The target is a nucleotidyltransferase from Campylobacterales, possibly a single domain of it. The site spans a largely hydrophobic helical face, neighboring strands and a polar loop. The binder is a nanobody, numbered sequentially along its chain. All structures here are modeled, and all binding outcomes are predictions drawn from them.

Target: MNNQILEKLKQLKPRIKNEGFELIGVFGSFARNEEKPTSDIDILYQIKDTKEYLKKYSGWNSITHIIEIKELLKKELNRNIDFVDKSSLDSIASKYIKKDLIYV

Starting nanobody: QVQLQESGGGLVQAGGSLRLSCAASGSTFSVHFMGWYRQAPGKLRELVAAIHIFGATLYADSVKGRFTISRDNAKNTVYLQMNSLKAEDTAVYYCNAFDLVGGVFNEYWGQGTQVTVSS

Folding the sequences together gives this model.
């Protein structure tokens, strides 16, 4: 079950990178094998080139774009997802995520 | 750090109306996106409506013409007016917000408010 999600994410990684989002890994209950049927998949990502991203996607367009990426992931994984920017994490959250992270 | 407080959920008969509110605290007017998702039992969470700080709106097809999102920037509050409610609108409604600061997306969620539409 967890392997199927990881393999699907690895397959999606190049496509999502072309959209400006680099998938890093899975964390949370799925990474710990503690997921319930209703659990969200916690996915860590980053934007490697923020300046170039914001030139292409600014204002409302950046918001609709990330919503589209989240909807793609939700559809492909048939699960609710949390799509978390690595740069949004404080030091405490980073420590907890690093502990459990499964790289994609 | 943004915190979201929802209110206005409850039980309503089909054809009735409800107004949801979500107040954002701990933020300025830099919250670019505020909106509503919903999740019914056994279903995935879906976007219902969203509004940008400059007023652009987005609606799910299933709610167009029945729901209206609006925003009061002075109160940092978003509203969802839900009219002509149907049984299929029964769900937990979650307030959601995005903050885009320096090219970093920060996403925030409320705790959810139950809306139940009886037939």

At the start, the binder's CDR1 and CDR2 gather around target W60, CDR3 reaches from target I66 to S88, and the framework meets target K74 and N78 to N80.

## Mutant 1: V101S, G102Q

In CDR3, V101 has no lasting contact and G102 grazes target T50. Introducing V101S and G102Q raises predicted affinity. The contacts stay the same and do not explain the gain. This mutant becomes the parent sequence.

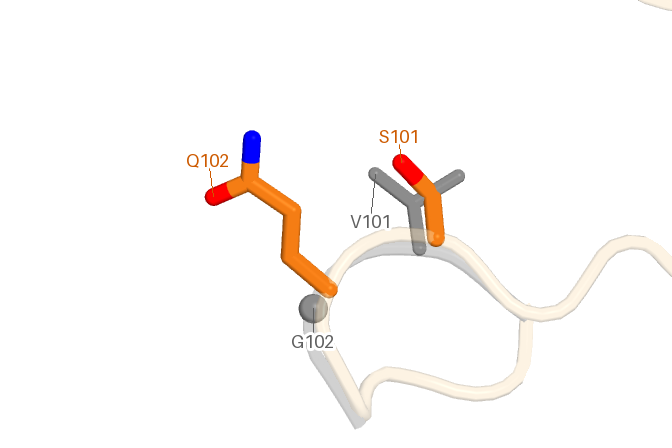
V101S and G102Q, with old side chains gray and new ones orange; target residues, blue in close-ups, are too distant to be drawn. Only one of the repeated predictions is pictured each time, with dashes for its possible hydrogen bonds; only those that persist from model to model count as bonds in the text.

## Mutant 2: F33K, F105Q

F33 in CDR1 rests on target W60, I63 and I67. F105 in CDR3 lies against target I47, Y53, S62 and I66, with a backbone hydrogen bond to D85. Here F33K and F105Q sharply lower predicted binding, and no reliable pose emerges. Polar side chains probably suit this hydrophobic face poorly, though neither mutation is isolated.

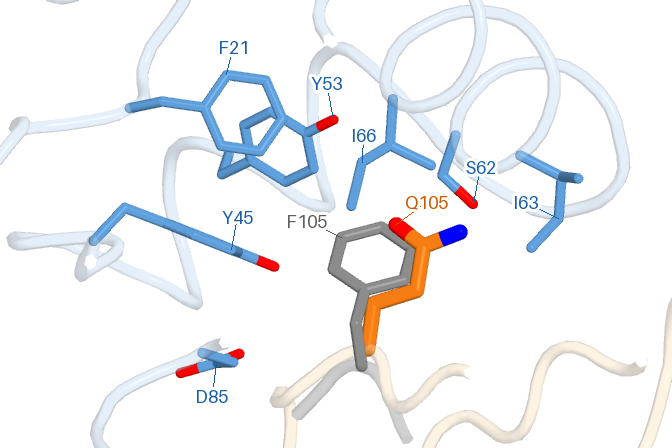
F105Q, overlaid on the parent's pose, among target F21, Y53, I66 and D85.

## Mutant 3: F33L, H52N, F105T

The same two phenylalanines change, along with CDR2's H52, which leans on target W60. F33L, H52N and F105T yield a binder predicted to grip far less firmly than the parent. Its placement is again uncertain. Losing the F105 ring is a plausible cause shared with mutant 2.

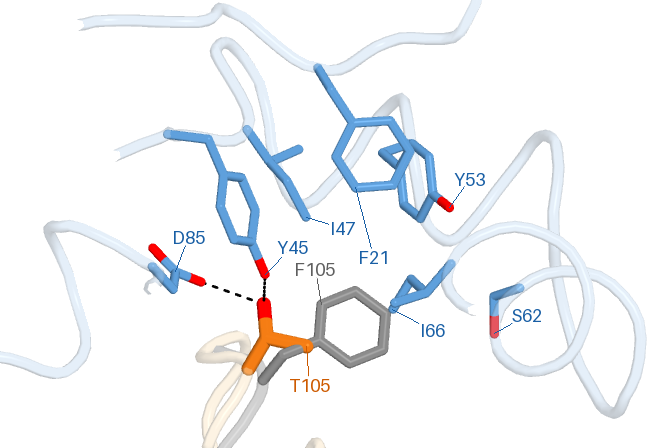
F105T near target F21, I47, Y53 and I66.

## Mutant 4: L100F, N106R

In CDR3, L100 only brushes target L54 and S62, and N106 brushes S88. Following L100F and N106R, the target is predicted to be bound far better. F100 settles against target Y53, L54 and S62, and R106 against S88, although binder E107 now sits near the like-charged target D82. The larger side chains probably fill space that was loosely occupied. Both enter the parent sequence.

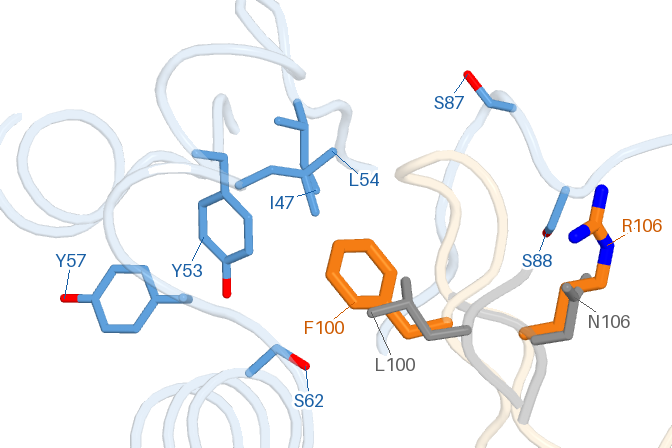
L100F and N106R with target Y53, L54, S62 and S88.

## Mutant 5: T57S, G103L

CDR2's T57 skims target W60, and CDR3's G103 skims I47, T50, L54 and D85. If T57S and G103L go ahead, the parent is expected to remain the better binder. S57 changes little. L103 reaches target T50 and K51, but F100 loses Y53 and S62, and F105 loses target F21. Bulk at 103 may displace the loop's rings.

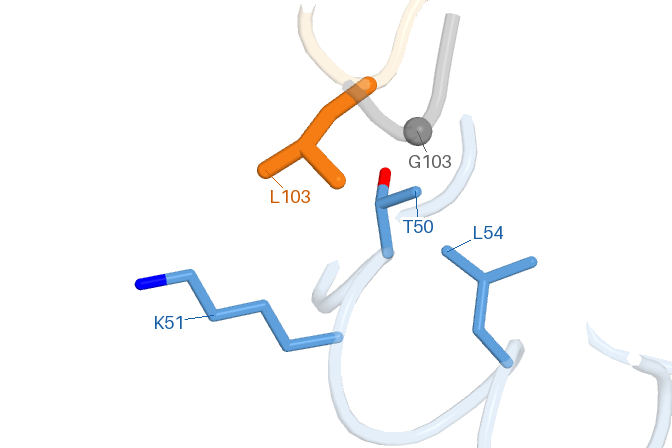
G103L beside target T50, K51 and L54.

## Mutant 6: S101E, F105Q

S101 has no steady partner, while F105 nestles among target F21, I47, Y53, S62 and I66. Introducing S101E and F105Q greatly lowers predicted affinity, leaving no dependable pose. F33 is intact this time, which strengthens the suspicion that F105 is an anchor.

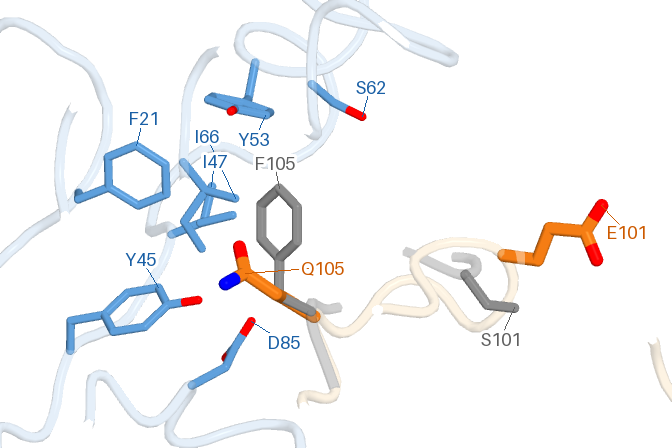
S101E and F105Q, overlaid on the parent's pose, with target F21, I47, Y53 and I66.

## Mutant 7: F33A, H52D, T57I

F33 covers target W60, I63 and I67, while H52 touches W60 and T57 skims it. Here F33A, H52D and T57I raise predicted binding. A33 keeps only I63, D52 and I57 meet W60 much as their predecessors did, and F100 gains target I47. A smaller residue at 33 may let CDR3 seat better, but the credit cannot be divided. All three are carried forward.

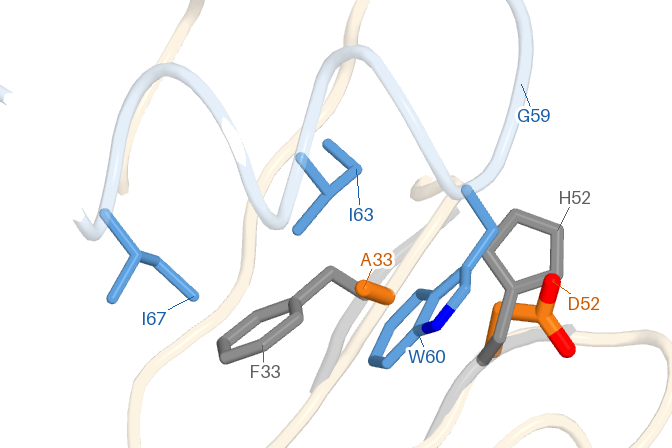
F33A and H52D near target W60, I63 and I67.

## Mutant 8: V104G, F105Y

CDR3's V104 rests on target S87 and S88, next to F105 in its hydrophobic pocket. V104G and F105Y yield a binder predicted to hold less firmly than the parent. G104 makes only glancing contact. Y105 hydrogen-bonds to target S62 and, through backbone, to D85 and S88, but loses F21 and Y53. F100 also leaves target I47, Y53 and S62. The new bonds apparently do not repay the lost packing.

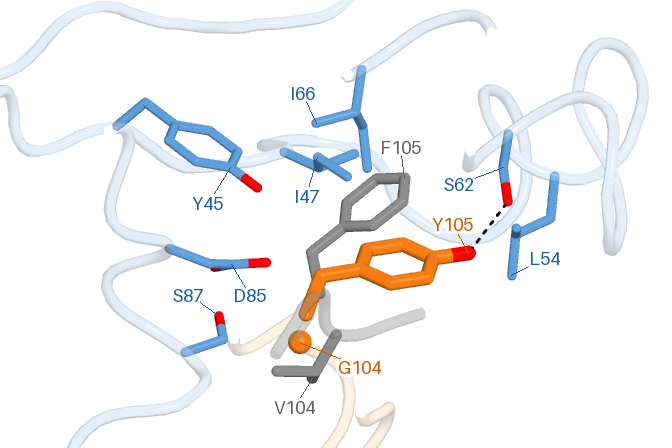
V104G and F105Y with target I47, S62, I66, D85 and S87.

## Mutant 9: F98Y, V104N

CDR3's F98 lies on target I63 and I66, and V104 on S87 and S88. Following F98Y and V104N, modeled binding is worse than the parent's. Y98 trades I66 for I67 and a hydrogen bond to target K70, N104 keeps only S87, and F100 loses target I47. Added polarity seems a poor exchange for the original fit.

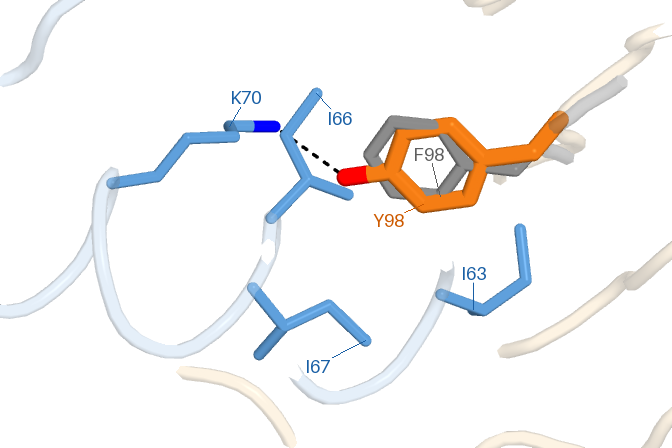
F98Y beside target I63, I66, I67 and K70.

## Mutant 10: G103D, V104G, F105Y

This repeats mutant 8 and also replaces G103, which grazes target I47, T50 and D85. If G103D, V104G and F105Y go ahead, the parent is predicted to be much the better binder. D103 only brushes target S87 and S88, and Y105 keeps just I66 and the D85 backbone bond. The steeper drop than in mutant 8 points to G103D, perhaps through lost flexibility or repulsion from target D85.

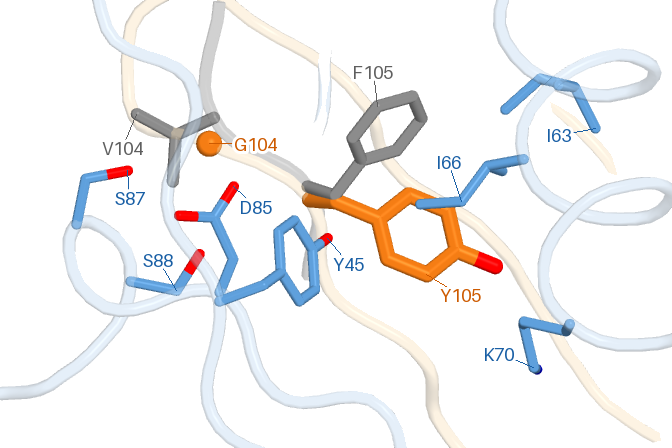
V104G and F105Y with target I66, D85, S87 and S88.

## Mutant 11: I57T, Q102D

I57 and Q102 lie at the rim, lightly touching target W60 and T50 respectively. Introducing I57T and Q102D keeps predicted affinity about the same. Both light contacts persist, though F100 loses target I47. These positions appear tolerant, and the parent sequence stays.

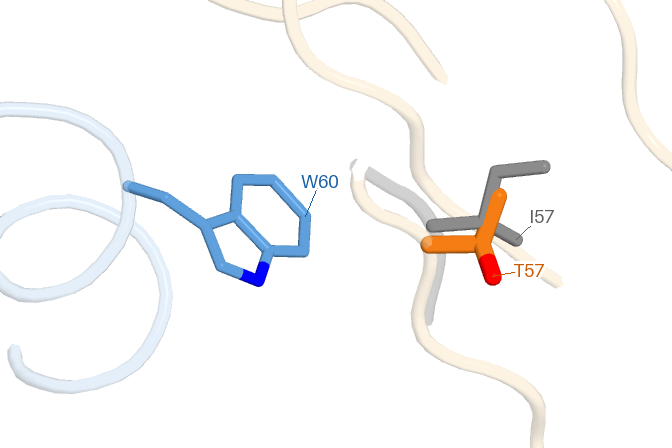
I57T beside target W60.

## Mutant 12: I57T, Q102D, V104G

The same rim mutations come with removal of the valine that rests on target S87 and S88. Here I57T, Q102D and V104G lower predicted binding. G104 merely skims target D85 and S87, D102 drifts from T50, and F105 loses target F21. Comparison with mutant 11 singles out V104G. Valine probably both supplies contact and steadies the loop.

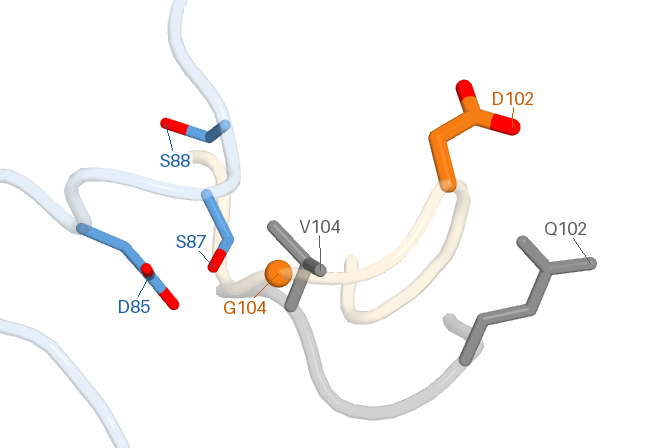
Q102D and V104G with target D85, S87 and S88.

## Mutant 13: F98W, G103Y

F98 sits on target I63 and I66, and G103 passes close to I47, T50 and D85. F98W and G103Y yield a binder expected to grip less firmly than the parent. W98 keeps only I63. Y103 reaches target T50 and L54, while F100 loses I47, Y53 and S62. As in mutant 5, a large residue at 103 may crowd out F100.

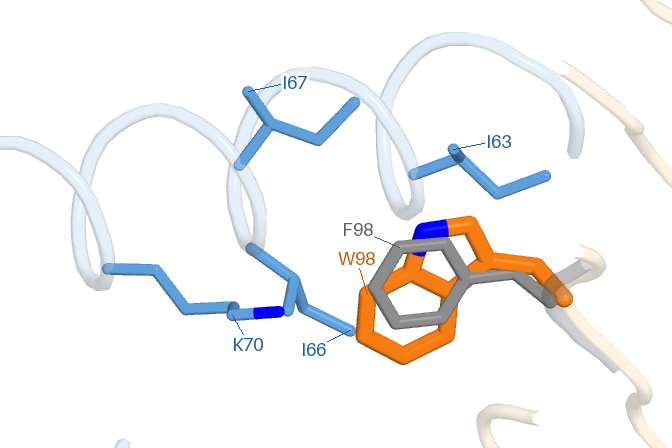
F98W near target I63, I66, I67 and K70.

## Mutant 14: F100S, G103E

F100 fits against target I47, Y53, L54 and S62, with G103 skirting I47 and T50. Following F100S and G103E, the target is predicted to be bound less well. S100 finds no steady partner, E103 lies on target T50 and L54, and F105 loses target F21. Serine is probably too small to cover this patch, though G103E may share the cost.

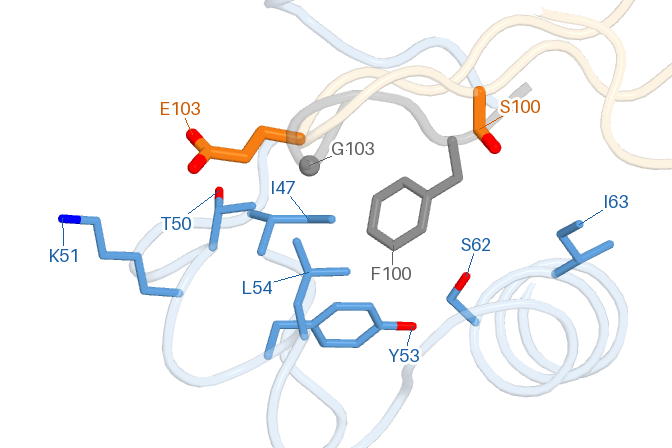
F100S and G103E with target I47, T50, Y53, L54 and S62.

## Mutant 15: H32Y, Q102G, F105V

CDR1's H32 grazes target I63, Q102 grazes T50, and F105 fills its pocket. If H32Y, Q102G and F105V go ahead, the parent is expected to bind far better than the mutant. Y32 has no lasting contact and G102 still grazes T50. V105 retains only target I66 and the D85 backbone bond, suggesting that hydrophobicity without a ring's reach is insufficient.

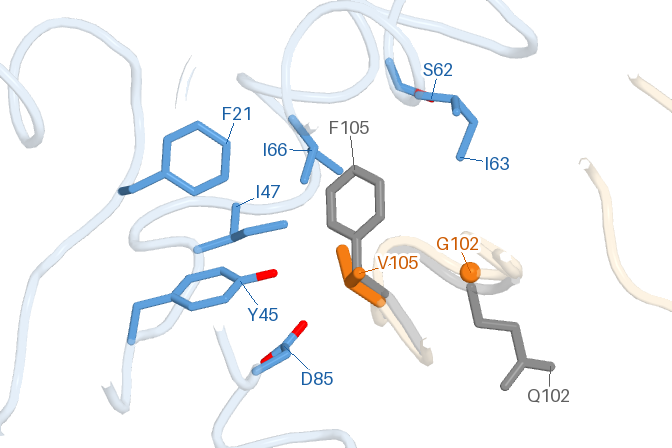
Q102G and F105V with target F21, I47, I66 and D85.

## Mutant 16: R106Q, E107Q

R106 leans on target S88, and its CDR3 neighbor E107 forms a salt bridge with target K70 while lying near D82. Introducing R106Q and E107Q sharply lowers predicted affinity, and the pose becomes uncertain. Any relief of repulsion from D82 is probably outweighed by losing the salt bridge, the arginine, or both.

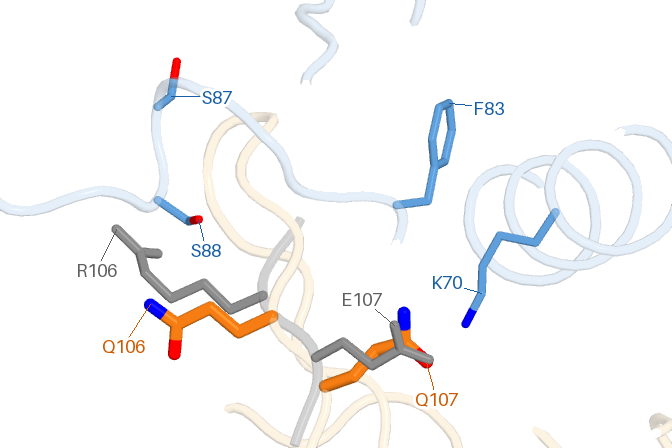
R106Q and E107Q with target K70, F83, S87 and S88.

## Mutant 17: A33L, F98S

A33 touches target I63, and F98 covers I63 and I66. Here A33L and F98S lower predicted binding. L33 adds target W60, but S98 hardly reaches I63. F100 picks up target I63 and I66, while F105 loses F21, I47 and Y53. The loop may be rearranging around the gap left by F98.

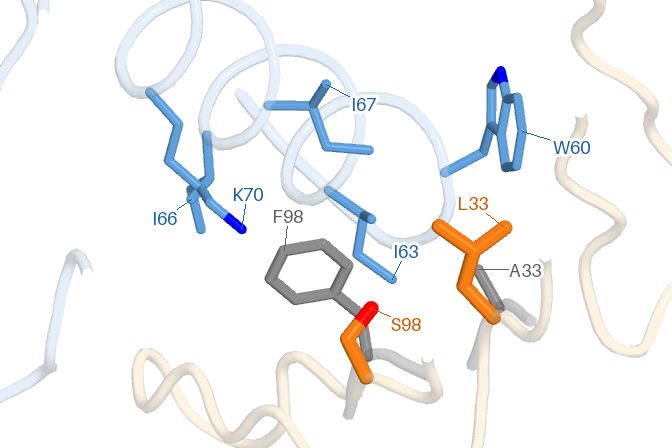
A33L and F98S with target W60, I63, I66 and I67.

## The resulting design

Mutant 7 is the best design overall, predicted to bind far better than the start and with a confidently modeled interface. It carries F33A, H52D, T57I, L100F, V101S, G102Q and N106R.

Final sequence: QVQLQESGGGLVQAGGSLRLSCAASGSTFSVHAMGWYRQAPGKLRELVAAIDIFGAILYADSVKGRFTISRDNAKNTVYLQMNSLKAEDTAVYYCNAFDFSQGVFREYWGQGTQVTVSS

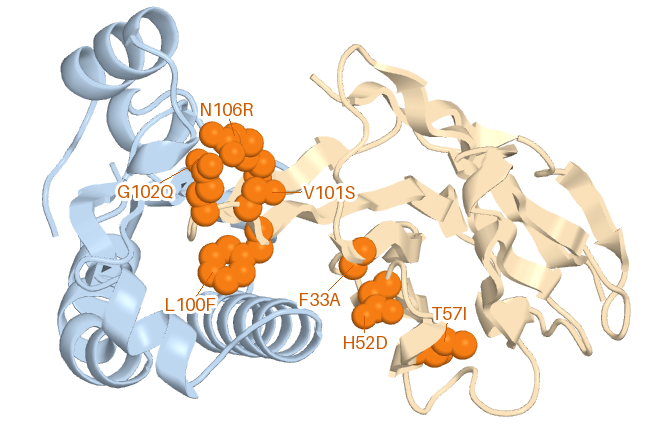
The final complex, with the target pale blue, the binder pale orange and side chains that differ from the start as orange spheres.

## What the target favors

The predictions favor three phenylalanines in CDR3: F98 on target I63 and I66, F100 on I47, Y53, L54 and S62, and F105 in the pocket bounded by F21, I47, Y53 and I66. Every mutant lacking F105 scores as a weaker predicted binder, with tyrosine alone among its replacements ever avoiding a large drop. Around these rings, the models prefer glycine at 103, valine at 104 against target S87 and S88, and the R106 and E107 pair, which reaches target S88 and K70.

Alanine suffices at binder position 33, with binder A50, D52, A56 and L58 surrounding target W60. Binder positions 57 and 102 appear tolerant. The framework contacts are never varied: Q39 hydrogen-bonds to target N80, L44 rests on K74, N78 and R79, and R45 forms a salt bridge with D40.

The predictions argue against shrinking the CDR3 rings or making them more polar, adding bulk or negative charge at 103, stripping the side chain from 104, and neutralizing 106 and 107 together. In these models, a new hydrogen bond or contact tends not to pay when it unseats F100 or F105.